# Editing a minibinder against a nitrile hydratase beta subunit domain

How does one small protein satisfy an exposed strand edge, a patch of aromatic rings and a scattering of charges at once? That is the problem posed by this site on a nitrile hydratase beta subunit domain-containing protein from Pseudomonadota. The starting 63-residue minibinder pairs its first strand with the target's and lays a helix across the neighbouring surface. All structures and binding outcomes here are computed, not measured.

Target sequence: MTAFAPGDNVLVRDDWPETGGAVHIRTPHYVRGMQGEIRAYLGRFPNPEDLAFARPAPELELYHVAFPLQAIWPEGRGDDEILIEIYETWLARP

Starting binder: QTEIILDLALSDEKFELFDEAVMNGRYYRSEIYEKDGEEYVNLYAELKNGEIVEIMPALVEER

A model of the two together, with the target as the first chain:
Amino acid sequence: MTAFAPGDNVLVRDDWPETGGAVHIRTPHYVRGMQGEIRAYLGRFPNPEDLAFARPAPELELYHVAFPLQAIWPEGRGDDEILIEIYETWLARP
Amino acid sequence: QTEIILDLALSDEKFELFDEAVMNGRYYRSEIYEKDGEEYVNLYAELKNGEIVEIMPALVEER
Repeated sequence: MTAFAPGDNVLVRDDWPETGGAVHIRTPHYVRGMQGEIRAYLGRFPNPEDLAFARPAPELELYHVAFPLQAIWPEGRGDDEILIEIYETWLARP
Repeated sequence: QTEIILDLALSDEKFELFDEAVMNGRYYRSEIYEKDGEEYVNLYAELKNGEIVEIMPALVEER
């Protein structure tokens, strides 16, 4: 049983742990605080935030999340989308 | 519908370059082009010194 399923609306955490230094985050800054839609479950992988520091890295669910392309490229078409890989710990229900 | 896929499994360097580029408004994409039966868009970042770096070709998919 996965935390999210395709078609689910999700909110990307609006958090900036990087301002505290010494962290490794693979969630792009430009989607934090945005709502997106789950498009695919990609599997479970060791958390890169831990791997970067040689800590025990629990496996986390990884997803393709879709966002409006216009949120990043305003000149895009209104129905275009961009898919971004985001780990479950960065996703919440809106 | 057209979808562009970003491969977040790229090196940490390219991830950080593009992330910074988007936040500072110094990012670009090419026209759509075809290669080997697939459609792509190239993604670029402009560094502070004006250098343009290719991040990745992004696959264009129809949803």

Each variant is made from, and compared with, the current lead, meaning the best design so far. Edited positions always belong to the binder.

## F15→L + F18→K

Q: Is predicted binding tighter, looser or the same with F15→L + F18→K?

A: Much looser. In the lead's helix, F15 rests on target R26, T27 and P28, and F18 on target Y30 and W73. The variant has no reliable bound pose. Losing both rings probably strips away nonpolar packing, though the blame cannot be divided between the edits.

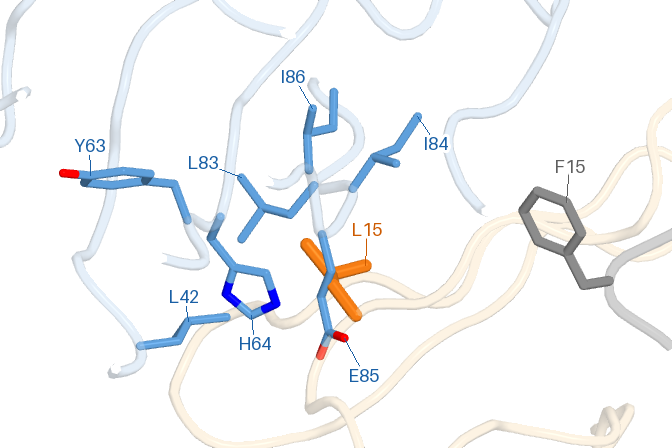
F15→L overlaid on the earlier pose, with the old side chain gray, the new one orange and target residues, including L83, I84 and E85, blue. Throughout, dashed lines are the polar contacts of just the one model drawn; the text goes by what most predictions agree on, which may be fewer bonds.

## D19→G

Q: How is D19→G predicted to affect complex formation?

A: It is strongly disfavoured. Binder D19 fits against target P28, H29 and Y30, hydrogen bonding to both the backbone and side chain of H29. With glycine, no convincing complex emerges. Glycine cannot make those side-chain bonds and may also loosen the helix.

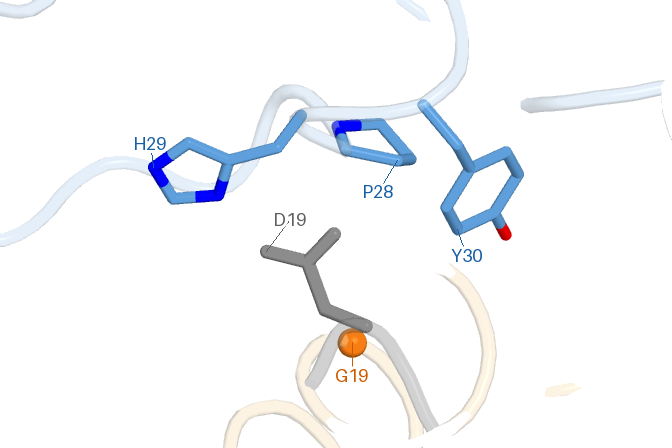
D19→G overlaid on the earlier pose, with target P28, H29 and Y30.

## Y27→R

Q: Is Y27→R tolerated without loss of affinity?

A: No, predicted affinity falls. Y27, on the binder's second strand, lies against target I72 and W73 and hydrogen bonds to the I72 backbone. The arginine variant's placement is uncertain, but a long, charged side chain may suit this nonpolar patch poorly.

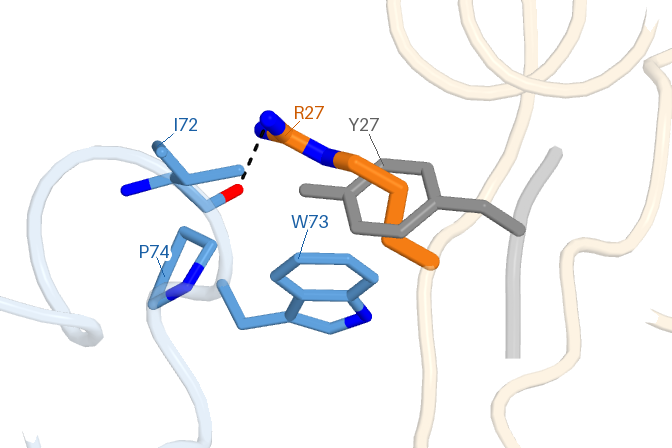
Y27→R beside target I72, W73 and P74.

## L6→A

Q: What does L6→A do to predicted affinity?

A: It lowers it. L6, just past the binder's first strand, packs against target I82 and pairs backbones with target L83. Alanine only grazes L83, suggesting that leucine's bulk helps hold the pairing in place.

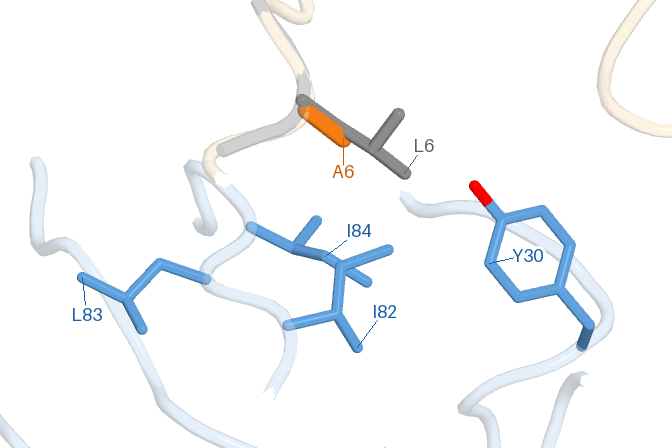
L6→A with target Y30, I82, L83 and I84.

## Y27→V

Q: True or false: Y27→V would favour binding relative to the current lead.

A: False; predicted binding is about the same, and the lead stays. Valine keeps contact with target W73 but gives up I72, which binder F18 and V22 now reach as F18 leaves W73. That reshuffling may offset the lost hydrogen bond.

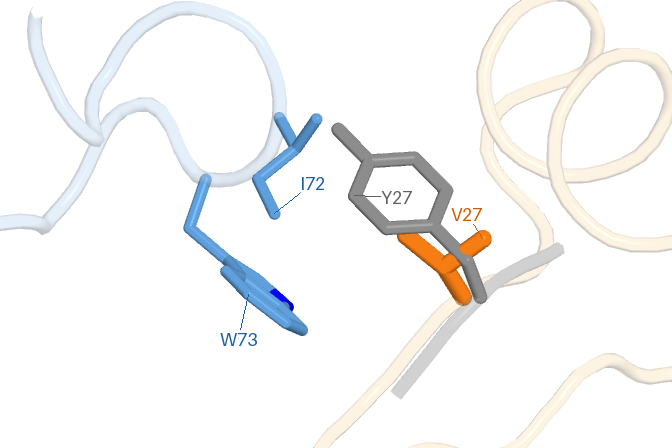
Y27→V next to target I72 and W73.

## L8→M + F15→Q

Q: What is the verdict on L8→M + F15→Q: tighter, looser or the same?

A: Far looser, by prediction. Binder L8 only brushes target R26, I84 and E85, whereas F15 sits on the target's R26 to P28 loop. The variant finds no dependable docking position. Making position 15 polar is a plausible cause, but neither edit is tested alone.

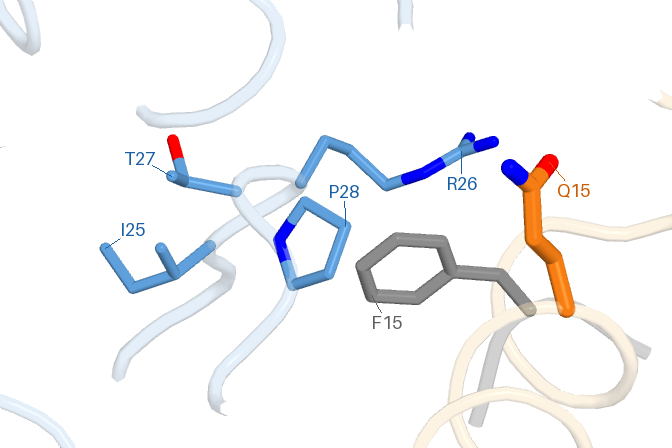
F15→Q overlaid on the earlier pose, with target I25, R26, T27 and P28.

## L8→N

Q: What is the predicted effect of L8→N on complex formation?

A: It is favoured, and this variant becomes the lead. Where leucine hardly meets the target, N8 settles against target E85 with a hydrogen bond involving backbone. Binder T2 and D12 also gain hydrogen bonds, to target D80 and H24 respectively. A small polar residue seems better suited to this loop's charged surroundings.

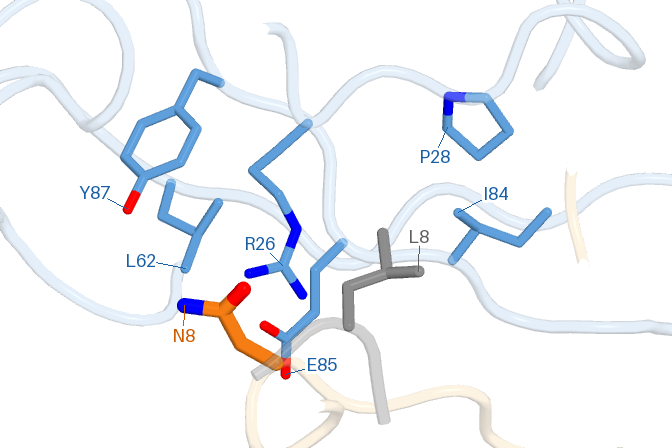
L8→N among target R26, I84 and E85.

## Y27→S

Q: Can the binder take Y27→S without losing affinity?

A: Yes, and predicted affinity even improves, so S27 joins N8 in the lead. Tyrosine's packing and its bond to target I72 give way to hydrogen bonds with target W73. A short hydroxyl side chain may let the strand approach that tryptophan more closely.

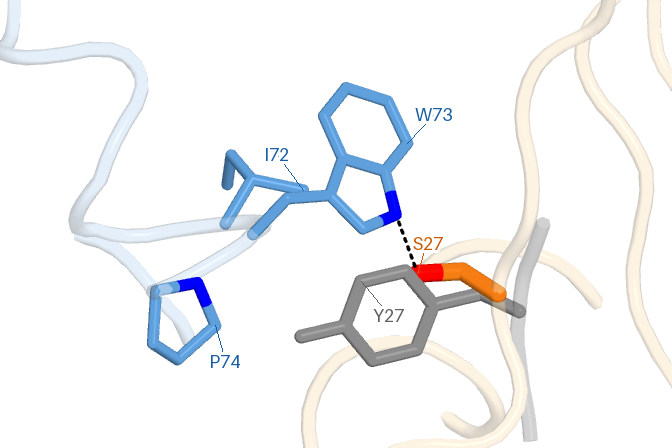
Y27→S beside target I72, W73 and P74.

## R29→F

Q: What does R29→F do to affinity?

A: Nothing meaningful in the prediction, so the lead stands. On the second strand, R29 touches target W73 and forms a salt bridge with target E75. Phenylalanine keeps W73 and trades the bridge for packing on target L69, while binder F15, V22 and L43 lose some contact. Gains and losses appear to cancel.

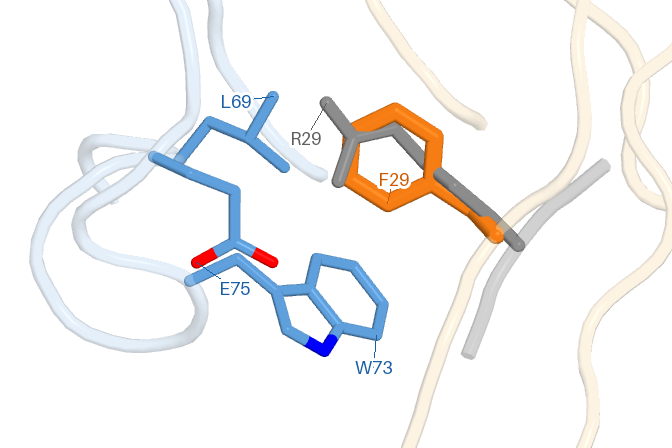
R29→F with target L69, W73 and E75.

## T2→V

Q: True or false: T2→V would favour binding over the current lead.

A: False; computed binding is essentially unaffected, and T2 stays. Valine preserves the backbone hydrogen bonds with target D80 and E81 and replaces threonine's side-chain bond to D80 with packing. The hydroxyl looks dispensable when the branched shape remains.

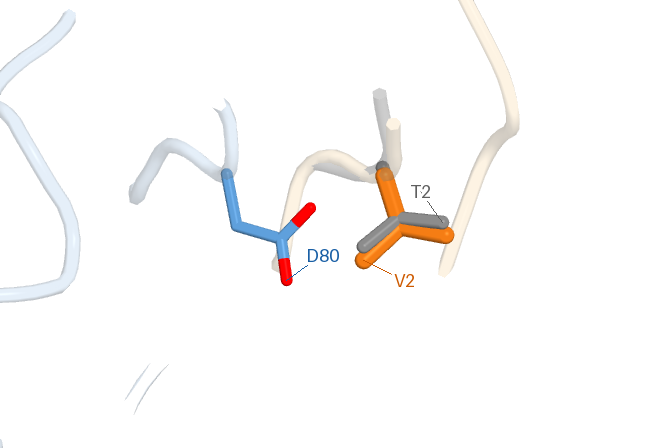
T2→V next to target D80.

## S11→I + S27→F

Q: Tighter, looser or the same with S11→I + S27→F?

A: Predicted binding is much looser. Binder S11 skims target R26, and isoleucine finds no lasting contact. F27 leans on target W73 without serine's hydrogen bonds. Binder E16 gains a salt bridge to target R26, but binder L10 loses its bond there and F18 leaves target Y30. Either edit could be responsible.

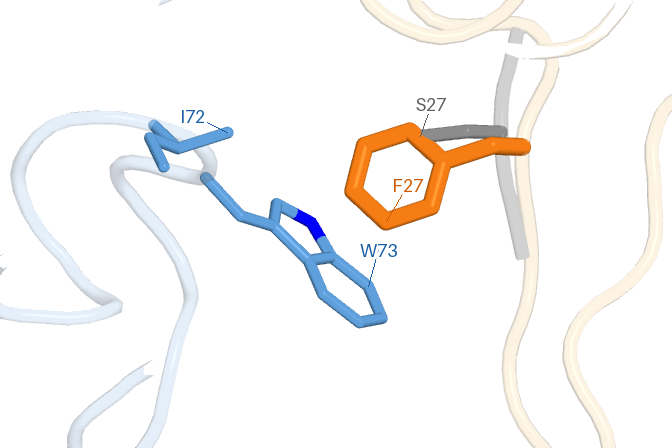
S27→F beside target I72 and W73.

## L10→V + R29→M

Q: What outcome is predicted for complex formation with L10→V + R29→M?

A: It is favoured, and both edits enter the lead. In the binder's loop, V10 retains the backbone hydrogen bond to target R26. M29 drops the salt bridge to target E75 and only lightly meets L69 and W73, while binder I4 shifts from target L69 to I82. These contacts do not explain the gain, and neither edit can be credited alone.

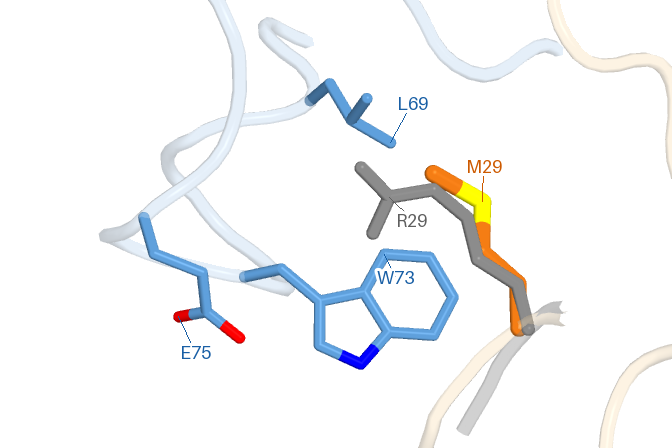
R29→M with target L69, W73 and E75.

## L6→Q

Q: Is L6→Q tolerated with affinity intact?

A: No, predicted affinity drops sharply. In this lead, L6 nestles against target I82 and I84 while pairing with the L83 backbone. The glutamine variant cannot be placed reliably. Together with the alanine result, this suggests a need for both bulk and nonpolar character.

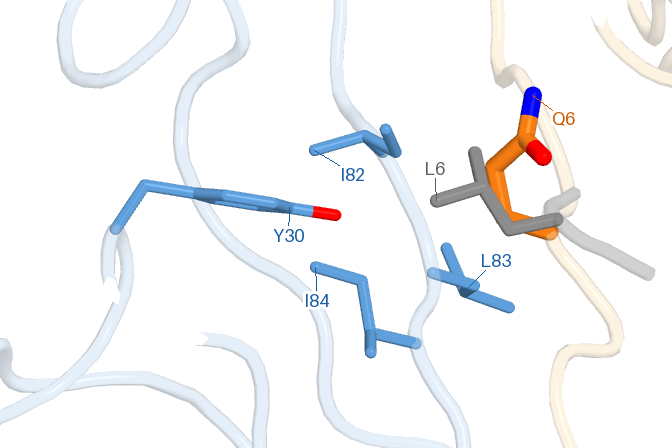
L6→Q with target Y30, I82, L83 and I84.

## D12→K

Q: What happens to affinity with D12→K?

A: It is predicted to fall steeply. D12, in the binder's helix, rests on target H24 and forms a salt bridge with target R26. Lysine leaves no well-defined complex, probably because it turns that attraction into repulsion.

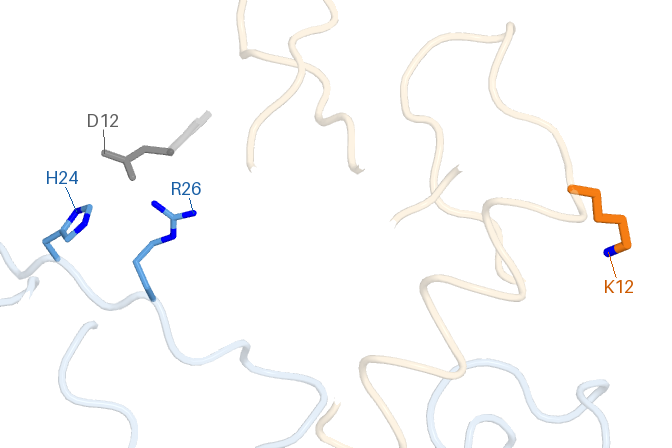
D12→K overlaid on the earlier pose, with target H24 and R26.

## V22→Y

Q: True or false: V22→Y would favour binding relative to the current lead.

A: False; it is predicted to disfavour binding heavily. From the helix, V22 touches target Y30. Tyrosine also reaches target I72 and W73 and bonds to the I72 backbone, but binder S27 loses its hydrogen bonds to W73. The larger ring may displace more useful contacts than it adds.

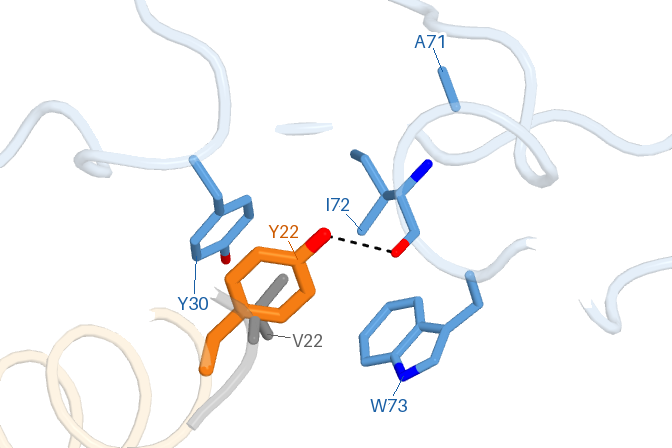
V22→Y among target Y30, I72 and W73.

## T2→G

Q: Does T2→G give tighter, looser or the same binding?

A: Much looser, as modelled. The backbone bonds to target D80 and E81 survive, so the contacts do not account for the loss. Since valine is tolerated here, a branched side chain may steady the first strand where glycine leaves it floppy.

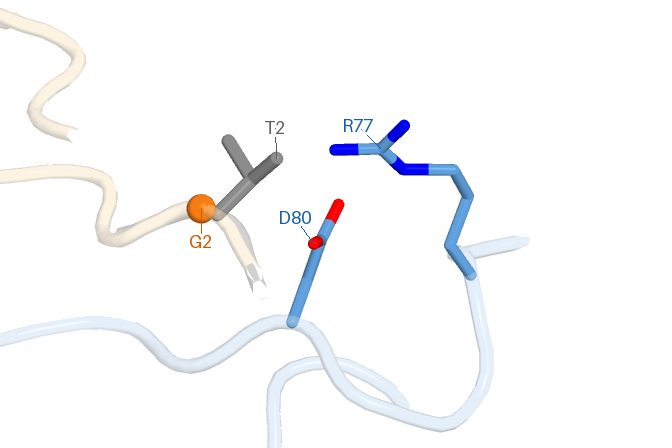
T2→G near target R77 and D80.

## R63→Y

Q: What is R63→Y predicted to do to complex formation?

A: Disfavour it. R63, at the binder's C-terminus, lies against target R39 despite their like charges. Tyrosine removes that repulsion and hydrogen bonds to target R39 and E81, so the contacts leave the decline unexplained.

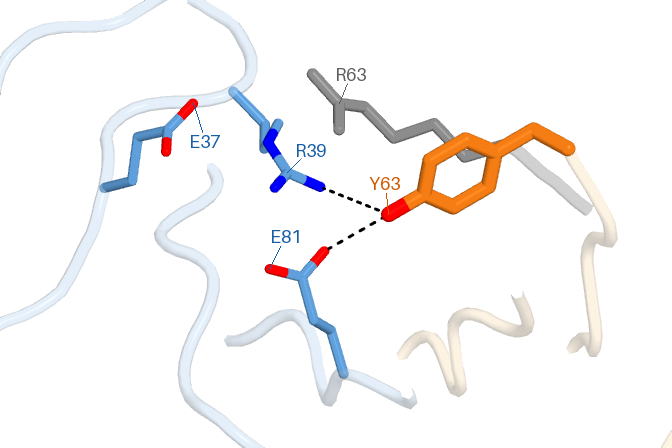
R63→Y with target E37, R39 and E81.

## The final design

The best design carries L8→N + L10→V + Y27→S + R29→M. It is predicted to bind far better than the starting binder, with a well-defined interface.

Final binder: QTEIILDNAVSDEKFELFDEAVMNGRSYMSEIYEKDGEEYVNLYAELKNGEIVEIMPALVEER

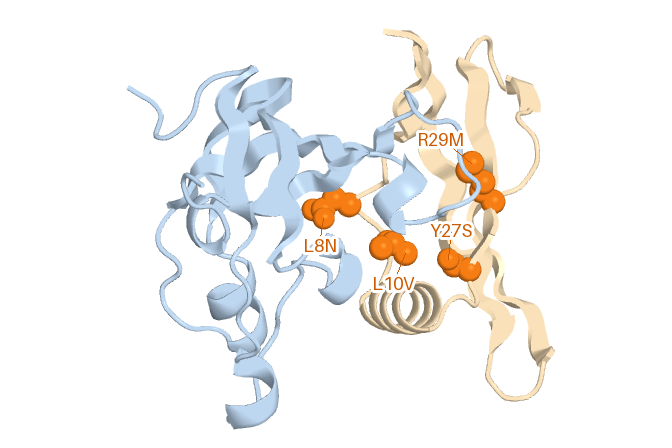
The whole final complex, with the target pale blue, the binder pale orange and side chains that differ from the start as orange spheres.

## What this target wants from a binder

The predictions favour backbone pairing of binder positions 2, 4 and 6 with target E81 and L83. Position 2 accepts branched threonine or valine, and position 6 prefers leucine against target I82 and I84. Asparagine at position 8 suits target E85.

Along the binder's helix, they favour aspartate at 12 for target R26, aspartate at 19 for target H29, and compact valine at 22 against target Y30. The phenylalanines at 15 and 18 appear worth keeping, though that evidence comes from paired edits. Serine does best of the residues tried at binder position 27, facing target W73, while V10 and M29 are supported only as a pair.

The predictions argue against glycine at binder positions 2 or 19, a small or polar residue at 6, a positive charge at 12 or 27, and tyrosine at 22 or 63, even though tyrosine adds hydrogen bonds of its own.